The site on TonB, an energy transducer from Lysobacter, posed a mixed chemical problem. An exposed strand offered backbone hydrogen bonds, while nonpolar side chains and prolines lay close to charged arginines. A binder had to cover the greasy surface without leaving polar groups buried and unpaired.

The target sequence, possibly a single domain of the protein: MDLSRIRIVFAAGFAVSLLAACQQQPPPPPRVPSTELLAVDTPPPGYPEEVACDNIGGQVVLAMTVGVDGKPSSVEVFRSSGNAALDKAAEEGVRNWTFKPATRGGQAQPSRLQVPVNFNPPQERPQRCYMLDEQRRRGG

The starting design, a 67-residue minibinder: QIPPEYIVVPRIDGDVLRVRFPFLFFDGGRPDLEPVDVDVPADATPEEVEAAFQAAFERRLAERAAQ

Predicted complex (target, then binder):
Amino acid sequence: MDLSRIRIVFAAGFAVSLLAACQQQPPPPPRVPSTELLAVDTPPPGYPEEVACDNIGGQVVLAMTVGVDGKPSSVEVFRSSGNAALDKAAEEGVRNWTFKPATRGGQAQPSRLQVPVNFNPPQERPQRCYMLDEQRRRGG
Amino acid sequence: QIPPEYIVVPRIDGDVLRVRFPFLFFDGGRPDLEPVDVDVPADATPEEVEAAFQAAFERRLAERAAQ
């Protein structure tokens, strides 16, 4: 019973060799180089006047993803400045940014990046801050 | 696993991955898009990768502030 299951059939392999003769593979396609993410129009977020006039500054670190269209697809506050108005100004200030997306093999790819935004109060108080002080006295 | 929005730079050592993470700084009001490369264990969790980038980011911020 055991010996009847062993069938070794060796067909002549030289017929297979005749089928493989004289074929050339086409050359491989040229590789498309990868390109890096580039900032196209990324102005710093605006400093809220009320917060600047109160001499409140800090750093907001944003985490964002730039989509294949070169625009922000998500924006998050990765690390708060400790001031909600600064955090919001940073987050809103990047909404209209534009990039040239990174590419791999000619295909646009999303890119995750971090953006530290520094809000440094001016050393000399701007003249418009005194107008804001008057507005606060009248309305609230 | 490394999320698809991170760039993995090829390495010789299979136990370590090099991950490239762009940071956008403002130098004199001008944008400066700087890549930071971080080596992580090949089996690093997403949380471990984020922690490694946070540490590298803090180091880079401190270096720029000291200029």

All structures and outcomes here were computed predictions, untested by experiment.

At the start, the binder's second strand paired with the backbone of target Gln114, and its helix lay against target Val61, Phe78 and Pro116.

## Trial 1: position 6

The predicted effect of tyrosine 6 to phenylalanine was much weaker target engagement than in the starting design. Tyr6, in the binder's first strand, had rested against target Arg112 and hydrogen-bonded to it. The variant could not be placed reliably. Phenylalanine lacks only the hydroxyl, so losing that bond may have contributed here.

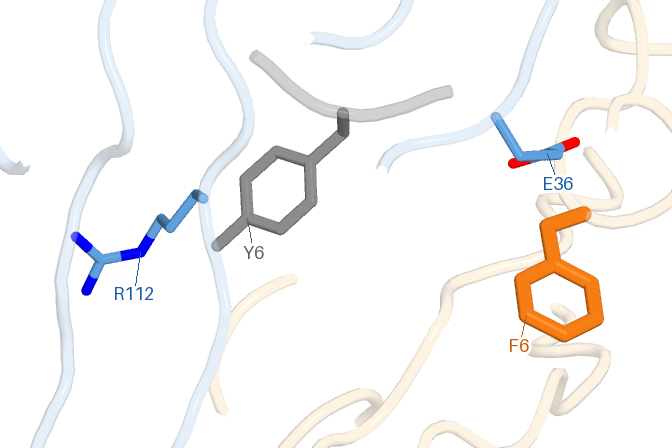
Tyrosine 6 to phenylalanine, overlaid on the earlier pose, with the old side chain gray, the new one orange, and target Glu36 and Arg112 blue. Only one of the repeated predictions is pictured each time, with dashes for its possible hydrogen bonds; some don't hold up in repeat predictions, and the text doesn't count them.

## Trial 2: position 50

With glutamate 50 to leucine, computed affinity sank far below that of the starting design. Glu50, on the binder's helix, had formed a salt bridge with target Arg112, which leucine cannot do. No dependable binding arrangement emerged, suggesting that the position needed a polar group.

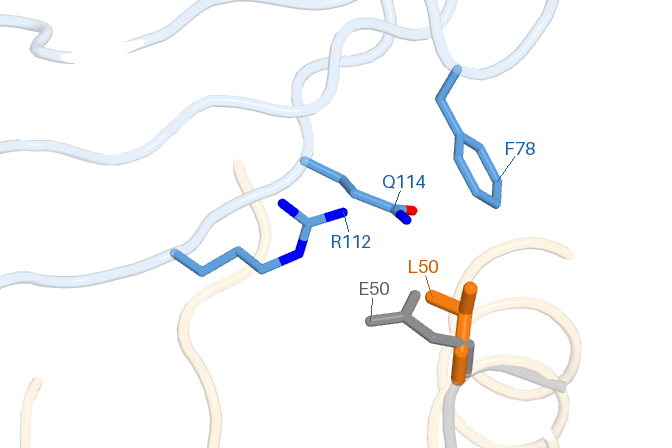
Glutamate 50 to leucine, overlaid on the earlier pose near target Phe78, Arg112 and Gln114.

## Trial 3: positions 5, 10 and 61

When the binder took on glutamate 5 to aspartate, proline 10 to aspartate and leucine 61 to glutamine, the result was a large predicted loss of binding against the start. Its loop residue Glu5 had touched target Ser111 and Arg112, its helical Leu61 had met target Pro116, and Pro10, in a loop, had no lasting contact. The variant's placement was uncertain, and no single substitution could be blamed.

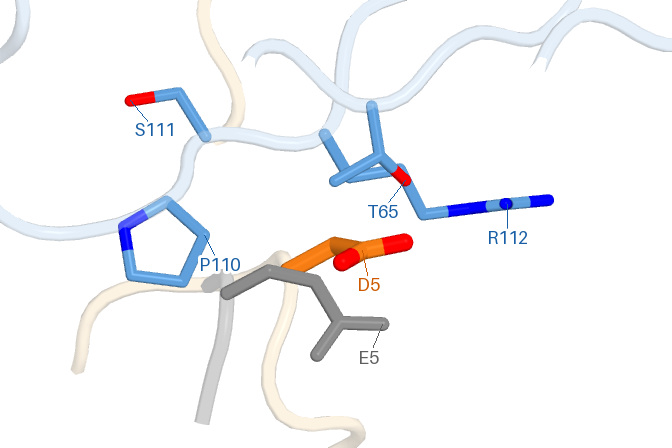
Glutamate 5 to aspartate, overlaid on the earlier pose near target Pro110, Ser111 and Arg112.

## Trial 4: position 5

The effect of glutamate 5 to aspartate alone was a steep fall in modelled engagement from the starting design. Binder Glu5 had shared a backbone hydrogen bond with target Arg112, whereas the variant found no convincing position. The charge was unchanged, so aspartate's shorter reach or different backbone preferences may have disturbed the loop.

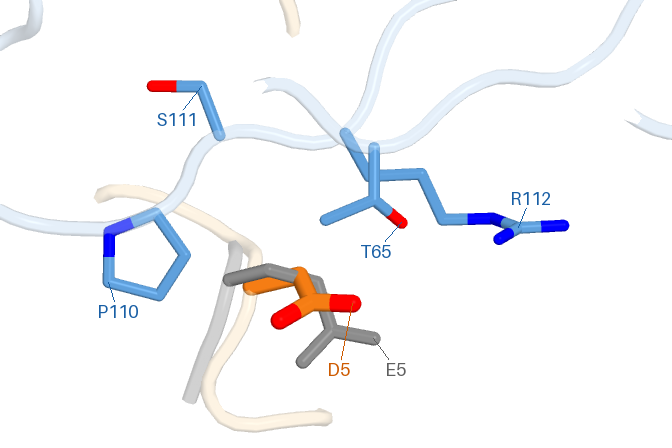
Glutamate 5 to aspartate beside target Thr65, Pro110, Ser111 and Arg112.

## Trial 5: positions 5, 21 and 57

With glutamate 5 to tyrosine, phenylalanine 21 to methionine and phenylalanine 57 to methionine, predicted affinity rose far above the start. All three were carried forward in the best design so far.

Binder Tyr5 kept the glutamate's contacts and added target Pro110, a plausible partner for an aromatic ring. Met21, in the second strand, lay along target Arg112, Leu113 and Gln114 as phenylalanine had. On the helix, Met57 retained target Val61 and Pro116 and also reached Gln114. Elsewhere, binder Glu50 gained contact with target Phe78, while binder Arg20 lost its salt bridge to target Glu36. This trial alone could not divide the credit.

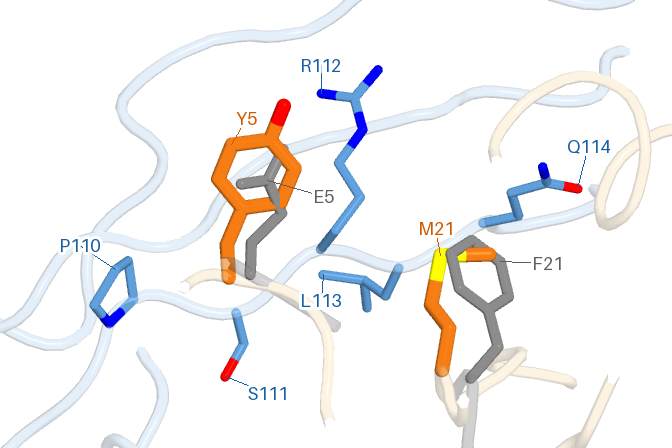
Glutamate 5 to tyrosine and phenylalanine 21 to methionine along target Pro110 through Gln114.

## Trial 6: positions 23, 24 and 61

Taking on phenylalanine 23 to methionine, leucine 24 to methionine and leucine 61 to tyrosine cost the best design so far much of its predicted binding. In the second strand, Met23 kept target Gln114 and added Pro116, while Met24 stayed against target Trp97, Phe99 and Val115 but traded Leu113 for Thr42. Binder Tyr61 kept target Pro116 and exchanged Gln59 for Val61 and Arg79.

Meanwhile, binder Glu58 lost its salt bridge to target Arg79, and binder Phe26 left target Pro43. The bulky tyrosine may have disrupted that bridge, although its effect was not isolated.

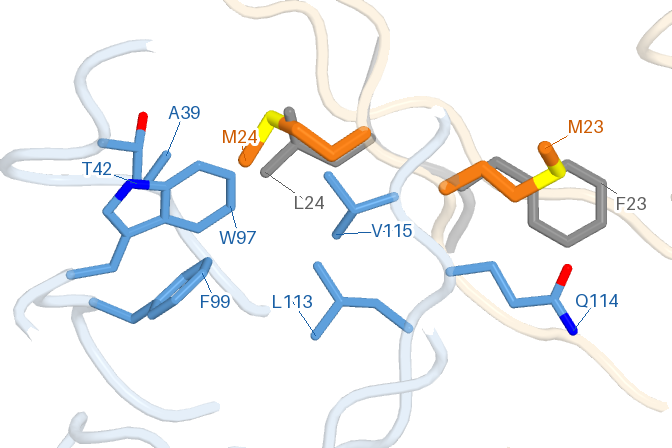
Leucine 24 to methionine and phenylalanine 23 to methionine near target Trp97, Phe99, Gln114 and Val115.

## Trial 7: position 57

The computed effect of methionine 57 to phenylalanine was sharply reduced engagement relative to the best design so far. Binder Met57 had contacted target Val61, Gln114 and Pro116, and restoring the original ring left no trustworthy pose. Methionine therefore mattered in this background, perhaps because a flexible chain fitted that surface better.

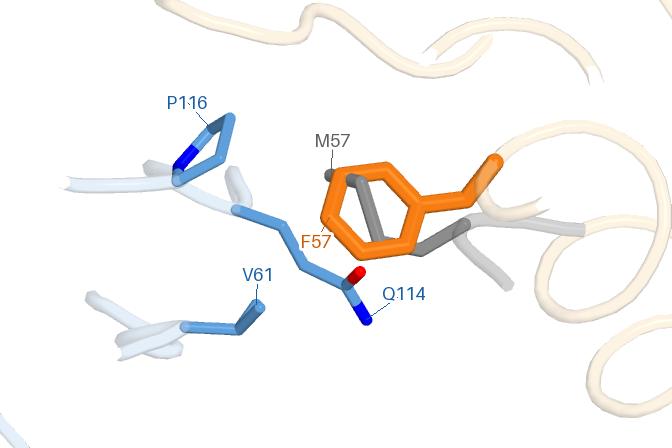
Methionine 57 to phenylalanine beside target Val61, Gln114 and Pro116.

## Trial 8: position 61

The leucine 61 to glutamine variant's expected affinity fell far below that of the best design so far. Binder Leu61 had leaned on target Gln59 and Pro116, but the variant's contacts could not be established. A polar amide was probably a poor cover for the nonpolar proline ring.

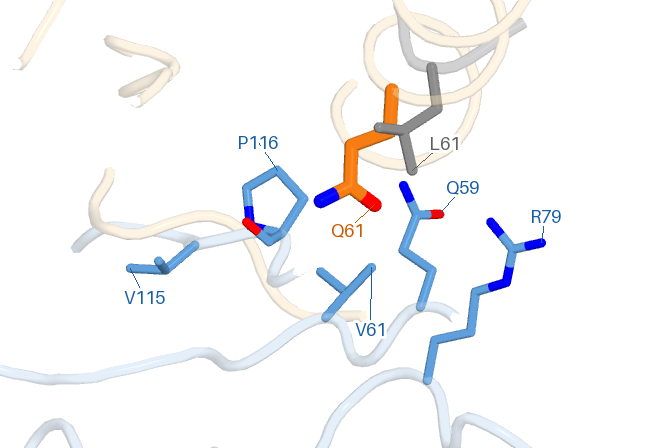
Leucine 61 to glutamine, overlaid on the earlier pose near target Gln59, Val61 and Pro116.

## Trial 9: position 5

When the best design so far took on tyrosine 5 to aspartate, the result was a predicted loss of binding. Binder Asp5 still touched target Arg112 but gave up the backbone hydrogen bond to it, along with contacts to Pro110 and Ser111. A negative charge near arginine apparently did not compensate.

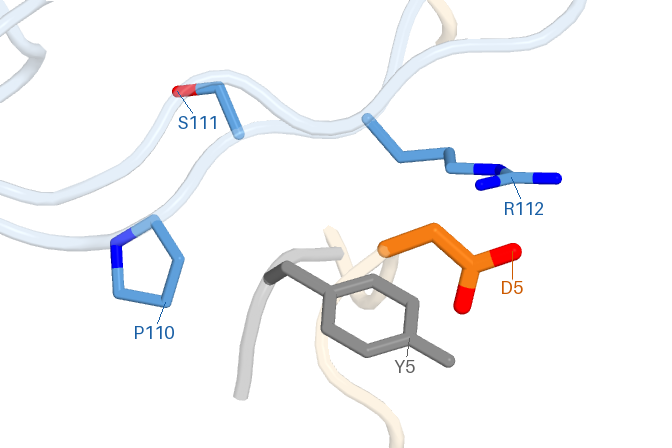
Tyrosine 5 to aspartate beside target Pro110, Ser111 and Arg112.

## Trial 10: positions 25, 57 and 61

The joint effect of phenylalanine 25 to aspartate, methionine 57 to glutamine and leucine 61 to phenylalanine was far lower predicted engagement than in the best design so far. All three original residues had converged on target Pro116, Phe25 from the second strand and the others from the helix. The variant had no reliable placement, possibly because two polar groups had entered this hydrophobic cluster.

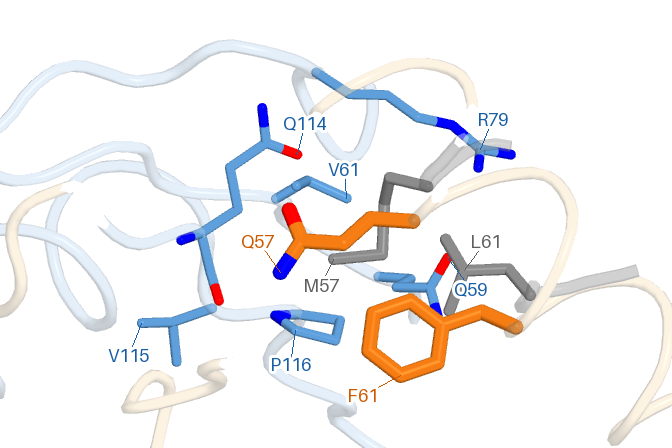
Methionine 57 to glutamine and leucine 61 to phenylalanine, overlaid on the earlier pose near target Val61 and Pro116.

## Trial 11: positions 21, 25 and 61

With methionine 21 to serine, phenylalanine 25 to methionine and leucine 61 to arginine, modelled affinity dropped far below that of the best design so far. How this variant sat remained unclear. Serine offered less surface for target Arg112 through Gln114, and arginine would have brought charge toward target Pro116, which binder Phe25 had also covered. Any of the three could have contributed.

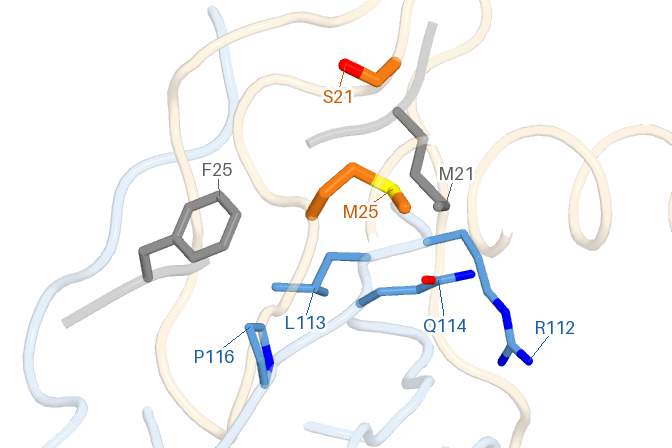
Methionine 21 to serine and phenylalanine 25 to methionine, overlaid on the earlier pose near target Arg112, Gln114 and Pro116.

## Trial 12: position 35

Taking on proline 35 to leucine improved predicted binding, and this variant became the best design so far. Pro35, in the binder's third strand, had made no persistent contact, whereas Leu35 reached target Glu36. Binder Ile2, Phe26 and Leu33 gained target Pro110, Pro45 and Phe99, respectively, while binder Tyr5 lost its contacts. Replacing proline frees the backbone and restores an amide hydrogen, which may have let the strand settle differently.

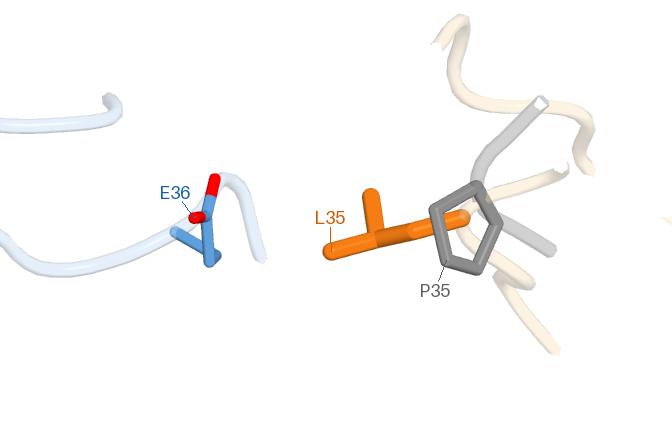
Proline 35 to leucine beside target Glu36.

## Trial 13: position 5

With Leu35 in place, the predicted effect of tyrosine 5 to aspartate was reduced engagement relative to the best design so far. Binder Tyr5 had no stable contact to lose, and Asp5 met target Pro110 as binder Ile2 left it. Binder Glu50 lost a hydrogen bond to target Gln114, although binder Tyr6 and Met21 gained target Arg112 and Leu113, respectively. Aspartate may again have reshaped the loop unfavorably.

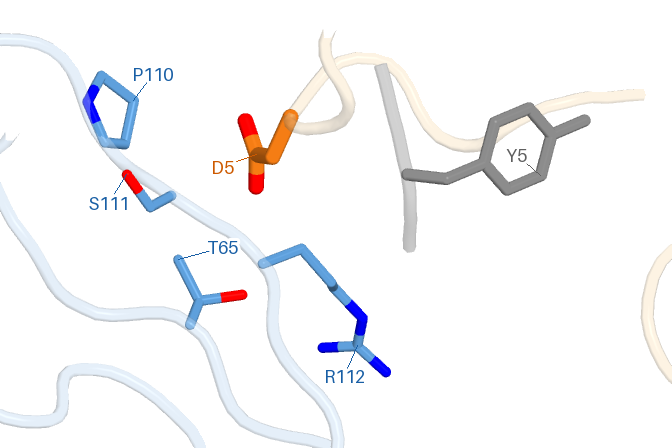
Tyrosine 5 to aspartate near target Pro110, Ser111 and Arg112, with the old binder overlaid on the new pose.

## Trial 14: position 57

The methionine 57 to phenylalanine variant's computed affinity sank far below that of the best design so far. The ring kept target Val61 and Pro116 and added Gln114, and binder Tyr5 regained its packing. However, binder Ile2, Met21 and Leu33 lost target Pro110, Gln114 and Phe99, respectively. Accommodating the rigid ring may have shifted the wider interface.

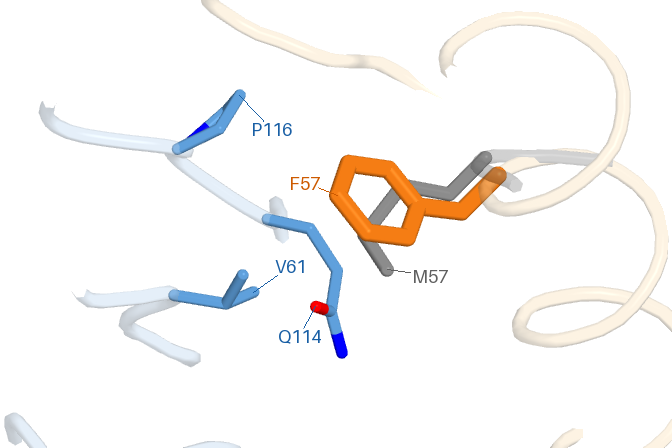
Methionine 57 to phenylalanine near target Val61, Gln114 and Pro116, with the old binder overlaid on the new pose.

## Trial 15: position 6

When the best design so far took on tyrosine 6 to phenylalanine, expected binding declined. Neither side chain touched the target consistently, and the only lost contact was between binder Ile2 and target Pro110. The contacts did not explain why the hydroxyl mattered here.

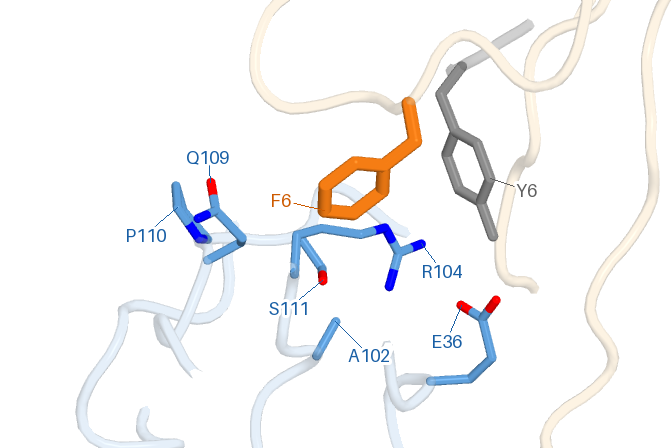
Tyrosine 6 to phenylalanine with target Glu36, Arg104, Gln109 and Pro110.

## Trial 16: position 12

The modelled effect of isoleucine 12 to proline was weaker engagement than in the best design so far. This binder loop position lay away from the target in both cases. Binder Ile2 lost target Pro110, and binder Gln54 lost its hydrogen bond to target Arg79, although Tyr5 and Met21 of the binder gained contacts. Proline may have acted indirectly by constraining the backbone.

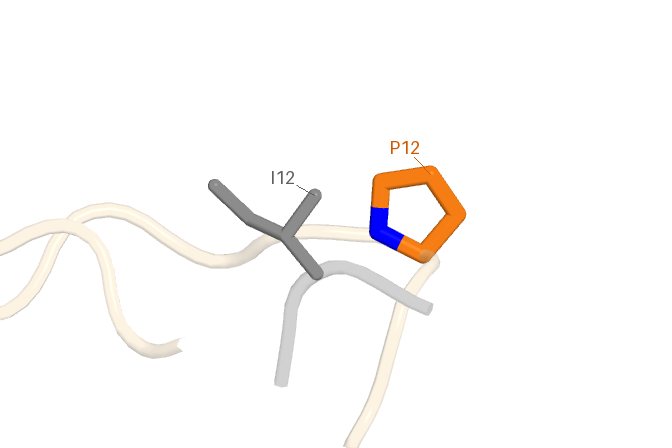
Isoleucine 12 to proline, with the old binder overlaid on the new pose and no target residue near enough to draw.

## What the predictions favored

The best design overall carried glutamate 5 to tyrosine, phenylalanine 21 to methionine, proline 35 to leucine and phenylalanine 57 to methionine. Its interface was confidently modelled, and its predicted binding was far better than the starting design's.

Its sequence: QIPPYYIVVPRIDGDVLRVRMPFLFFDGGRPDLELVDVDVPADATPEEVEAAFQAAMERRLAERAAQ

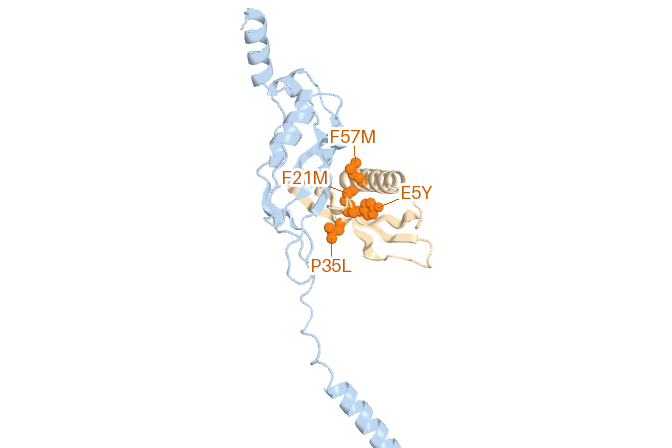
The whole final complex, with the target pale blue, the binder pale orange and the side chains that differ from the start as orange spheres.

The predictions favored a binder strand paired with target Gln114 through the backbones of Pro22 and Leu24, flanked by nonpolar side chains. Binder Leu24 and Phe26 covered target Trp97, and binder Phe25, Met57 and Leu61 surrounded target Pro116. Single substitutions supported flexible methionine over phenylalanine at 57, leucine over glutamine at 61, and leucine over proline at 35. Met21 was never tested alone.

The favored helix also had a polar patch, with Glu50 and Gln54 hydrogen-bonding to target Gln114 and Glu58 pairing with target Arg79. The predictions argued against leucine at binder position 50, aspartate at 5, phenylalanine at 6 and proline at 12. They preferred tyrosine to the replacements tried at 5 and 6 even when it made no lasting contact, so a position off the interface was not necessarily free to change.